User: The target is a DnaD domain protein from Eubacteriales: MYSKVIEFYLKKINSTASFSEVKLIDSYIDEMEEDLIIEAMNITIKNNKANTRYATRYIKAILDNWLNENITTLKQYRSKGGEQNARDEPTKRSFKKGYGTKI

The starting nanobody, numbered sequentially along its chain, is: QVQLQESGGGLVQPGGSLRLSCAASGLIINVITMSWYRQAPGKERELVATTFVSDGSTQYADSVKGRFTISRDNAKNTVSLQMNSLKPEDTAVYYCNLWMVLRRAVYQYWGQGTQVTVSS

Here is the predicted structure of the unmutated complex.
Amino acid sequence: MYSKVIEFYLKKINSTASFSEVKLIDSYIDEMEEDLIIEAMNITIKNNKANTRYATRYIKAILDNWLNENITTLKQYRSKGGEQNARDEPTKRSFKKGYGTKI
Amino acid sequence: QVQLQESGGGLVQPGGSLRLSCAASGLIINVITMSWYRQAPGKERELVATTFVSDGSTQYADSVKGRFTISRDNAKNTVSLQMNSLKPEDTAVYYCNLWMVLRRAVYQYWGQGTQVTVSS
Repeated sequence: MYSKVIEFYLKKINSTASFSEVKLIDSYIDEMEEDLIIEAMNITIKNNKANTRYATRYIKAILDNWLNENITTLKQYRSKGGEQNARDEPTKRSFKKGYGTKI
Repeated sequence: QVQLQESGGGLVQPGGSLRLSCAASGLIINVITMSWYRQAPGKERELVATTFVSDGSTQYADSVKGRFTISRDNAKNTVSLQMNSLKPEDTAVYYCNLWMVLRRAVYQYWGQGTQVTVSS
């Protein structure tokens, strides 16, 4: 099955992606709505992380945080304040809480 | 199961042209990208050009923009790289690459490479 997530990732995020990086992104397609995964990629672009060696880890951190909050659709994301929550993603929450994702 | 075979490499003078071709065989479905990479001795492999199957859009490394053109022939499962105004810096082994999706799995395939040498 064709995947708009993998196409967007290769086109906008990581044009030289390794197989393992693509497989990591692909693993989220079974866990959450494709449009929400693309939203994480839009956030990555907005934060100047696209086409850096950290791009995939940055996306992973966003997606894992959303899964932890039971956000799996774009509608759920929008209803919980949307872009504001994503912009605060790793820097503030990781430092303030003892259970935060160690990335 | 998928095989990629490059052709068209060779020796050419600076300023010359070459056209590389990559023929894909086997089970070719749901292709996302077809790309050309290159690797010079002692250097890391770099992306040269990509074409996206869904919309035909293309991307190029800055070092080749305006000189190289990637094109795809759907009927033959073939991607080509027209290389004009060649420079010694373009000397490398050129590899064809393909990403595709089959039954929810992502697959990447590489060709064996074709040598391009730009020298007087």

Advisor: Every structure and binding outcome here comes from prediction rather than measurement.

User: Is the variant with tryptophan in place of the nanobody's Phe52 predicted to bind worse than the starting reference?

Advisor: Yes, far worse. In CDR2, Phe52 rests against target Leu10 and Lys11. The variant cannot be placed reliably, perhaps because the larger ring does not fit.

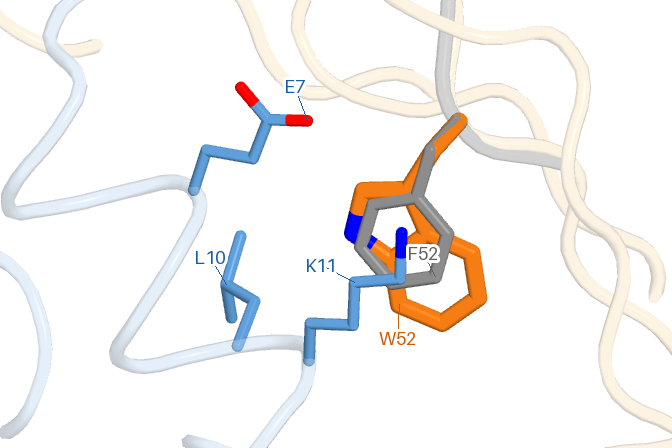
Tryptophan (orange) in place of Phe52 (gray), with target Glu7, Leu10 and Lys11 (blue). Each close-up shows one of several predicted models, with close polar atoms joined by dashes; the discussion ignores those that don't recur across predictions.

User: Does predicted binding improve with leucine in place of Asn30, threonine of Ser54, alanine of Val106 and phenylalanine of Gln108?

Advisor: No, it declines sharply, leaving no dependable pose. In the reference, Ser54 hydrogen-bonds to target Glu7, and Val106 meets target Val22 and Asp26. Either could be disrupted, but no mutation is isolated.

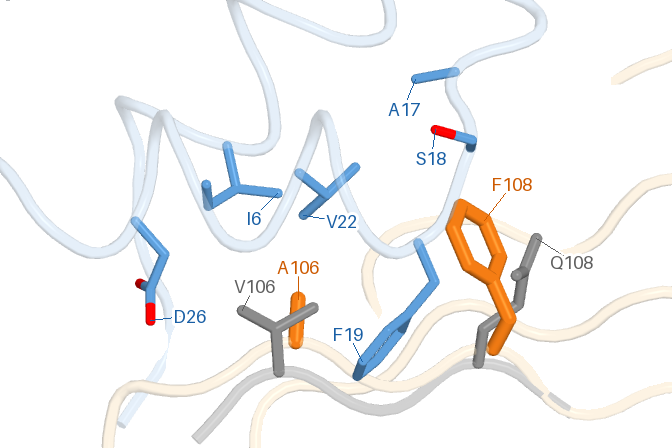
Alanine in place of Val106 and phenylalanine of Gln108, overlaid on the reference pose, with target Phe19, Val22 and Asp26.

User: Is it a worse predicted binder with isoleucine in place of Val31, serine of Val53, tyrosine of Trp99 and threonine of Val101?

Advisor: Yes, much worse, and its placement is uncertain. Of these, only Trp99 in CDR3 makes substantial contact, spanning target Leu10, Ser18, Phe19 and Val22, so shrinking that ring is a plausible cause.

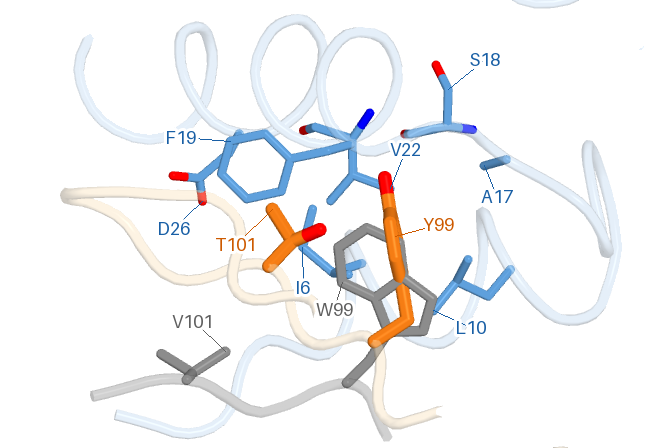
Tyrosine in place of Trp99 and threonine of Val101, overlaid on the reference pose, with target Leu10, Phe19 and Val22.

User: Is modelled binding tighter or looser with lysine in place of Phe52, threonine of Ser57, methionine of Leu102 and glycine of Val106?

Advisor: Far looser, with no trustworthy pose. Lysine could repel target Lys11, which Ser57 hydrogen-bonds in the reference, and glycine removes a packing side chain. Their effects cannot be separated.

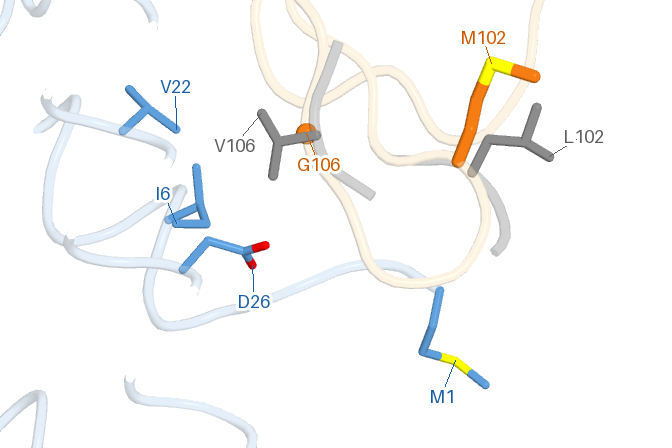
Glycine in place of Val106 and methionine of Leu102, overlaid on the reference pose, with target Met1, Val22 and Asp26.

User: Is tyrosine in place of Val106 predicted to be deleterious?

Advisor: Yes. Tyrosine keeps target Val22 and Asp26, hydrogen-bonds to the latter and reaches Ile6. Despite further gains elsewhere, binder Ile32 loses target Ile6 and Glu7, and framework Leu47 loses target Thr16, suggesting the bulky ring shifts the nanobody.

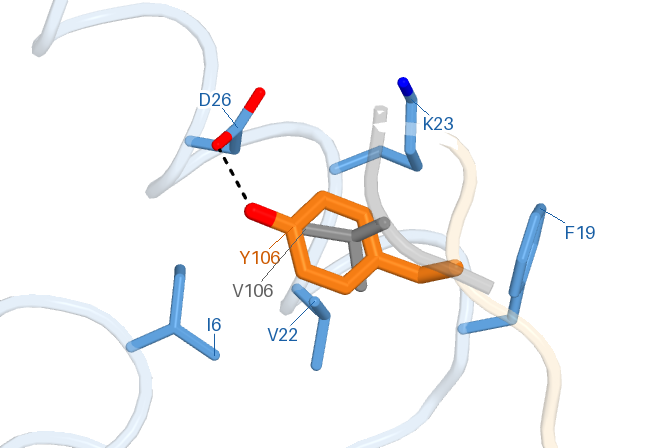
Tyrosine in place of Val106, with target Ile6, Val22 and Asp26.

User: Would skipping aspartate in place of Thr33 mean missing a better binder?

Advisor: No, predicted binding falls steeply and no reliable pose emerges. Thr33 in CDR1 grazes target Leu10, a hydrophobic neighbour that probably suits a charge poorly.

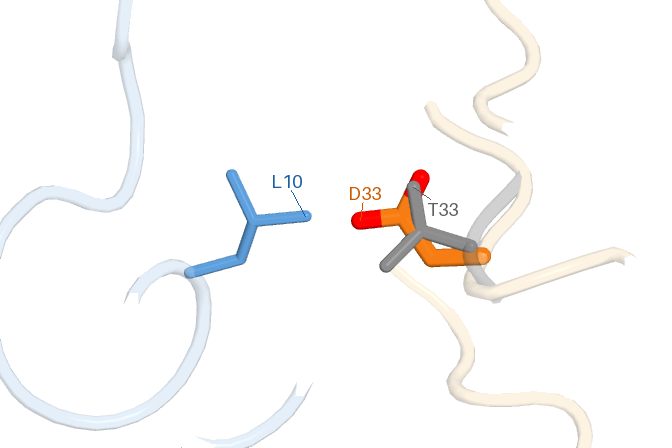
Aspartate in place of Thr33, overlaid on the reference pose, with target Leu10.

User: Is the variant with glycine in place of Tyr107 worse?

Advisor: No, it is predicted to bind better and becomes the reference. Either CDR3 residue only brushes target Phe19, so the contacts do not explain the gain.

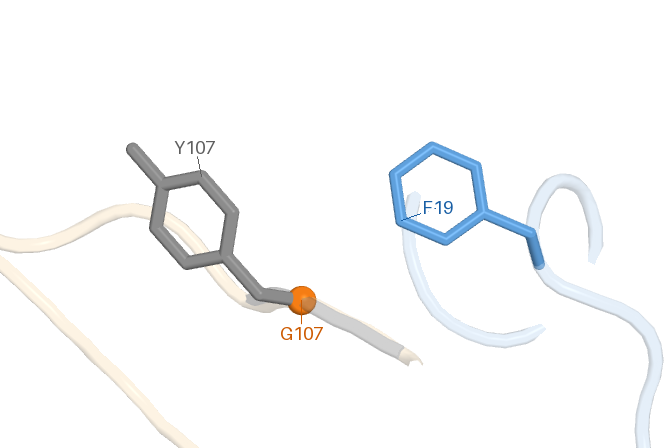
Glycine in place of Tyr107, with target Phe19.

User: Does glycine in place of Asn30 improve predicted binding?

Advisor: No, it is on a par, so Asn30 stays. This CDR1 position loses its packing and hydrogen bond with target Met1. New contacts from binder Val101 and Leu102 to target Met1, Ser3 and Ile6 may compensate.

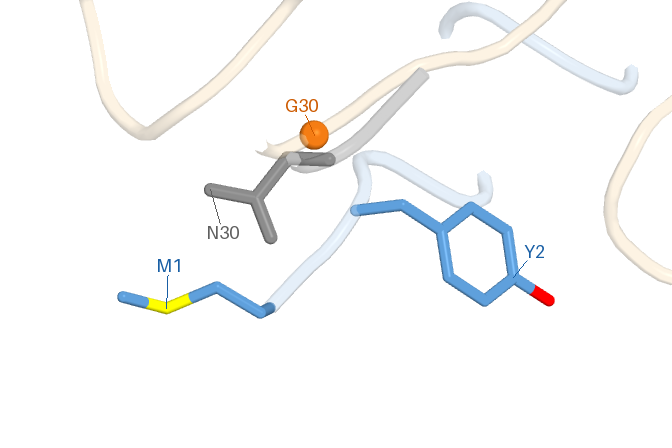
Glycine in place of Asn30, with target Met1 and Tyr2.

User: Is the binder worse with serine in place of Thr33 and glutamate of Ala105?

Advisor: No, it is predicted to bind better, and both mutations enter the reference. Position 33 still skims target Leu10 and position 105 still has no steady partner, leaving the gain unexplained.

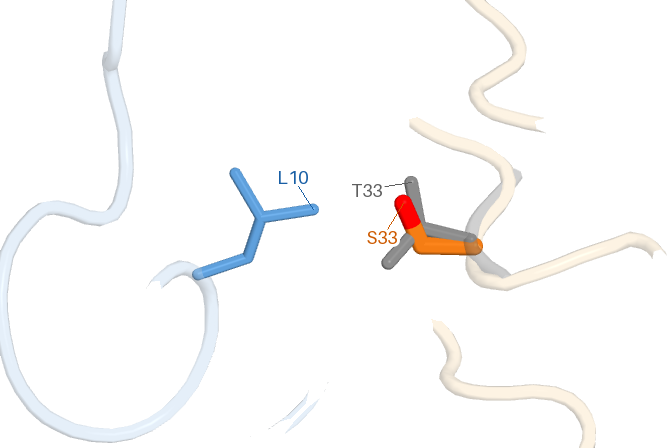
Serine in place of Thr33, with target Leu10.

User: On this new reference, is modelled binding tighter or looser with glycine in place of Asn30?

Advisor: Neither, so the reference stands. Contact with target Tyr2 disappears, perhaps offset by a new salt bridge from binder Arg104 to target Asp26.

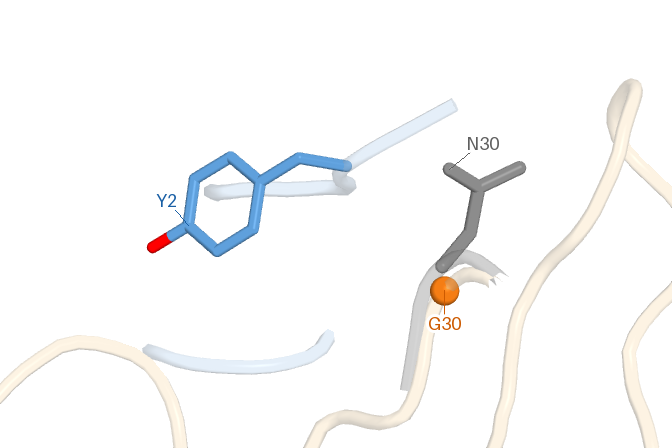
Glycine in place of Asn30, with target Tyr2.

User: Is it deleterious to put arginine in place of Ile29, leucine of Ser33, tyrosine of Trp99 and arginine of Gly107?

Advisor: Yes, predicted binding weakens. Leu33 sits more fully against target Leu10, but Tyr99 lacks tryptophan's contact with target Ser18, and binder Val106 loses target Lys23. No single mutation can be blamed.

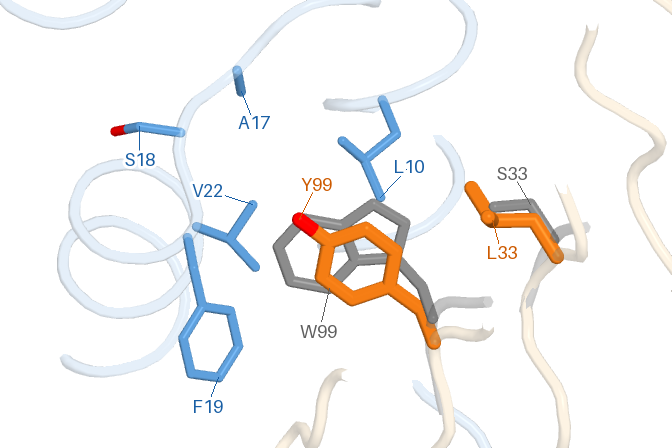
Tyrosine in place of Trp99 and leucine of Ser33, with target Leu10, Ser18 and Phe19.

User: Would skipping alanine in place of Asp55 mean missing a better binder?

Advisor: No, predicted binding declines greatly. Asp55 in CDR2 forms a salt bridge with target Lys11, whereas alanine makes no lasting contact. The bridge apparently outweighs any repulsion from nearby target Glu7.

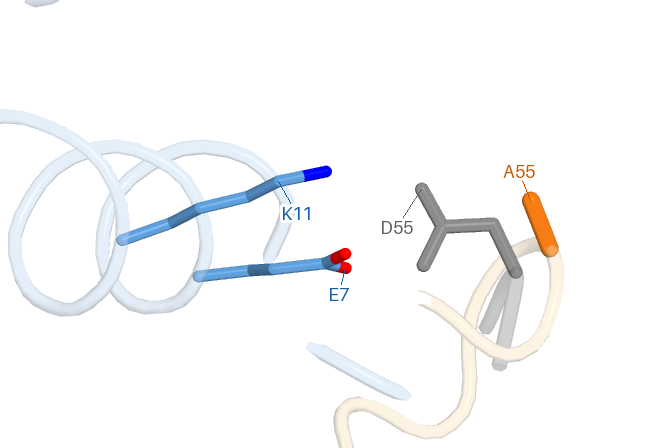
Alanine in place of Asp55, with target Glu7 and Lys11.

User: Is the variant with glycine in place of Asn30, glutamine of Met100, threonine of Val101 and valine of Leu102 worse?

Advisor: No, it is predicted to bind better and becomes the reference. Val101 hardly reaches target Ser3, whereas Thr101, with its added hydroxyl, hydrogen-bonds to the backbone of target Met1 and Ser3. Binder Ile32 also gains target Tyr2. The other mutated residues make little or no contact, so threonine is a likely but unproven contributor.

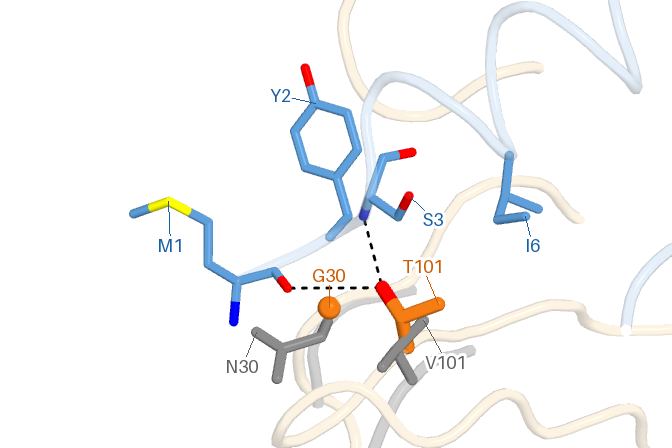
Threonine in place of Val101 and glycine of Asn30, with target Met1, Tyr2 and Ser3.

User: Does aspartate in place of Gly107 improve predicted binding?

Advisor: No, it declines, although binder Glu105 gains a salt bridge to target Lys23. Contact with target Phe19 stays faint, so the cause is unclear.

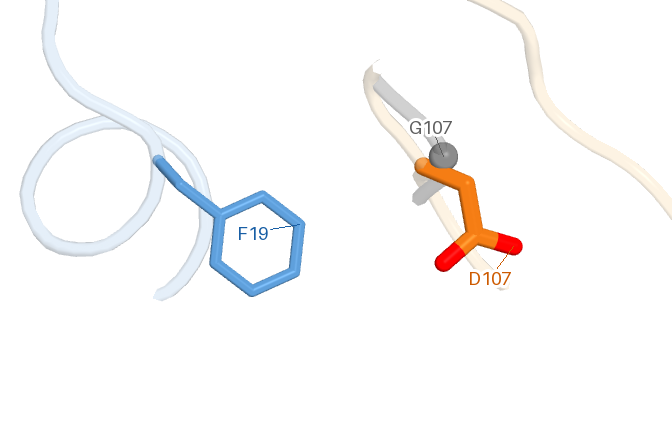
Aspartate in place of Gly107, with target Phe19.

User: Is the binder worse with asparagine in place of Ser54 and aspartate of Glu105?

Advisor: No, predicted binding is about the same, and neither is kept. Asn54 retains target Tyr2 but loses the hydrogen bond to Glu7, while Asp105 just reaches target Lys23. That bond may be dispensable.

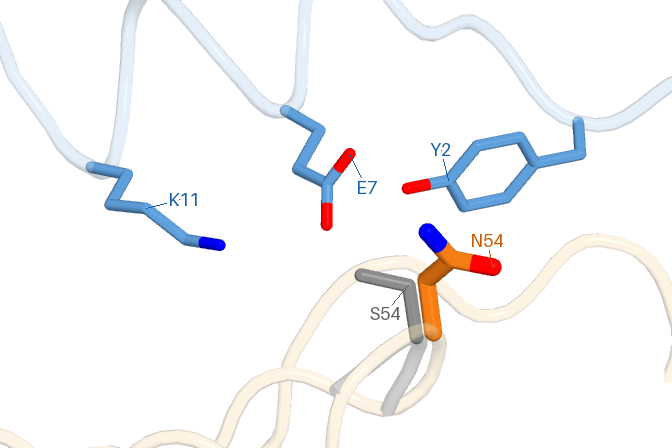
Asparagine in place of Ser54, with target Tyr2 and Glu7.

User: Is modelled binding tighter or looser with arginine in place of Gly107?

Advisor: Neither, so glycine stays. Both merely graze target Phe19. Since arginine is tolerated, small size alone cannot explain glycine's advantage over tyrosine and aspartate.

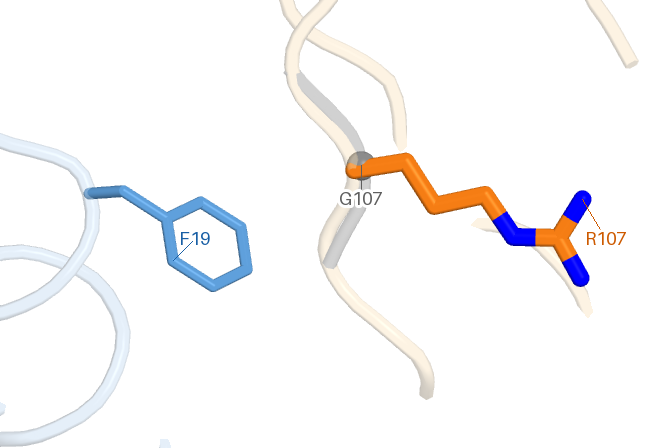
Arginine in place of Gly107, with target Phe19.

User: Is valine in place of Ile32, with methionine in place of Gln59, deleterious?

Advisor: Yes, predicted binding is weaker. The shorter valine keeps target Tyr2 and Glu7 but loses Ile6, and methionine lacks glutamine's hydrogen bond to the target's Lys11 backbone. Either loss could matter.

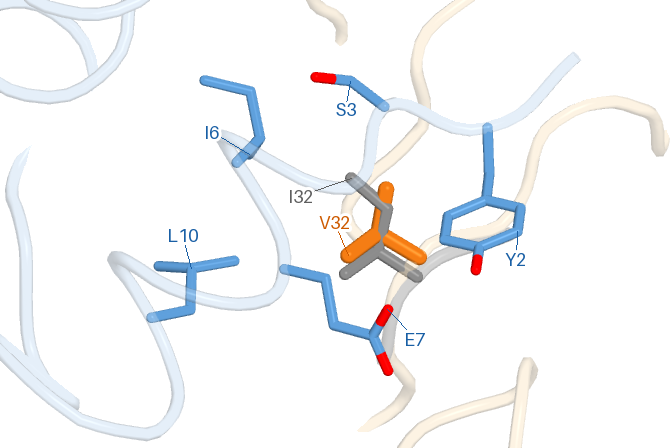
Valine in place of Ile32, with target Tyr2, Ile6 and Glu7.

User: Would skipping asparagine in place of Gly30, with isoleucine in place of Thr101, mean missing a better binder?

Advisor: No, predicted binding declines. Asn30 settles against target Met1, and Ile101 still touches target Ser3, but threonine's backbone hydrogen bonds vanish. Since exchanging asparagine and glycine alone changes little in earlier references, the missing hydroxyl is the likelier cause.

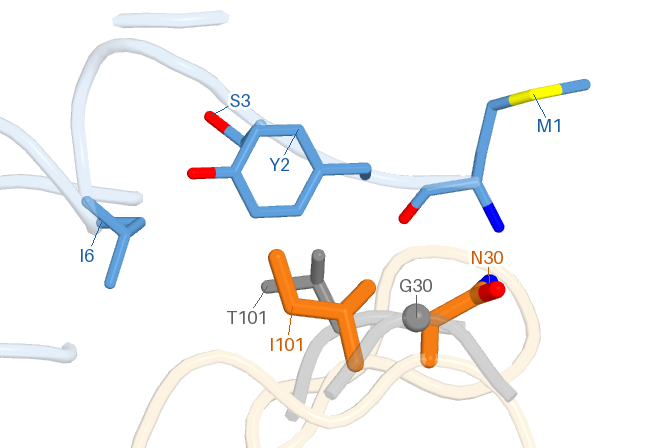
Isoleucine in place of Thr101 and asparagine of Gly30, with target Met1, Tyr2 and Ser3.

User: Which design is best overall?

Advisor: The one carrying Gly30, Ser33, Gln100, Thr101, Val102, Glu105 and Gly107. It has a confidently modelled interface and is predicted to bind far better than the start: QVQLQESGGGLVQPGGSLRLSCAASGLIIGVISMSWYRQAPGKERELVATTFVSDGSTQYADSVKGRFTISRDNAKNTVSLQMNSLKPEDTAVYYCNLWQTVRREVGQYWGQGTQVTVSS

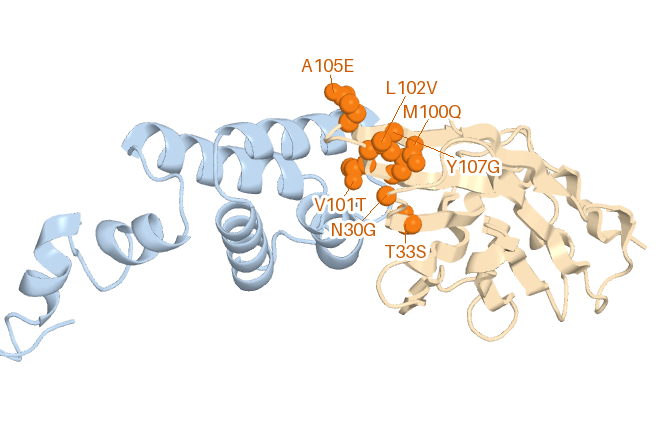
The final complex, with the target pale blue, the binder pale orange and side chains that differ from the start as orange spheres.

User: What does this target want from a binder?

Advisor: The predictions favor closely fitted hydrophobic side chains: Trp99 across target Leu10, Phe19 and Val22, Phe52 against target Leu10 and Lys11, Ile32 reaching target Ile6, and a compact Val106 beside target Val22. Framework Leu47 covers the target's Ser15 and Thr16 loop.

Around these, they favor polar partners: Asp55 for the charge of target Lys11, Gln59 for its backbone, and Thr101 for the backbone of target Met1 and Ser3. Binder Arg104 also pairs with target Asp30, though no variant tests it.

They disfavor larger rings at binder positions 52 and 106, aspartate at 33 or 107, tyrosine at 107, and removing the charge at 55. Shrinking Trp99 or Ile32 also looks unfavorable, though that evidence comes only from combined mutations.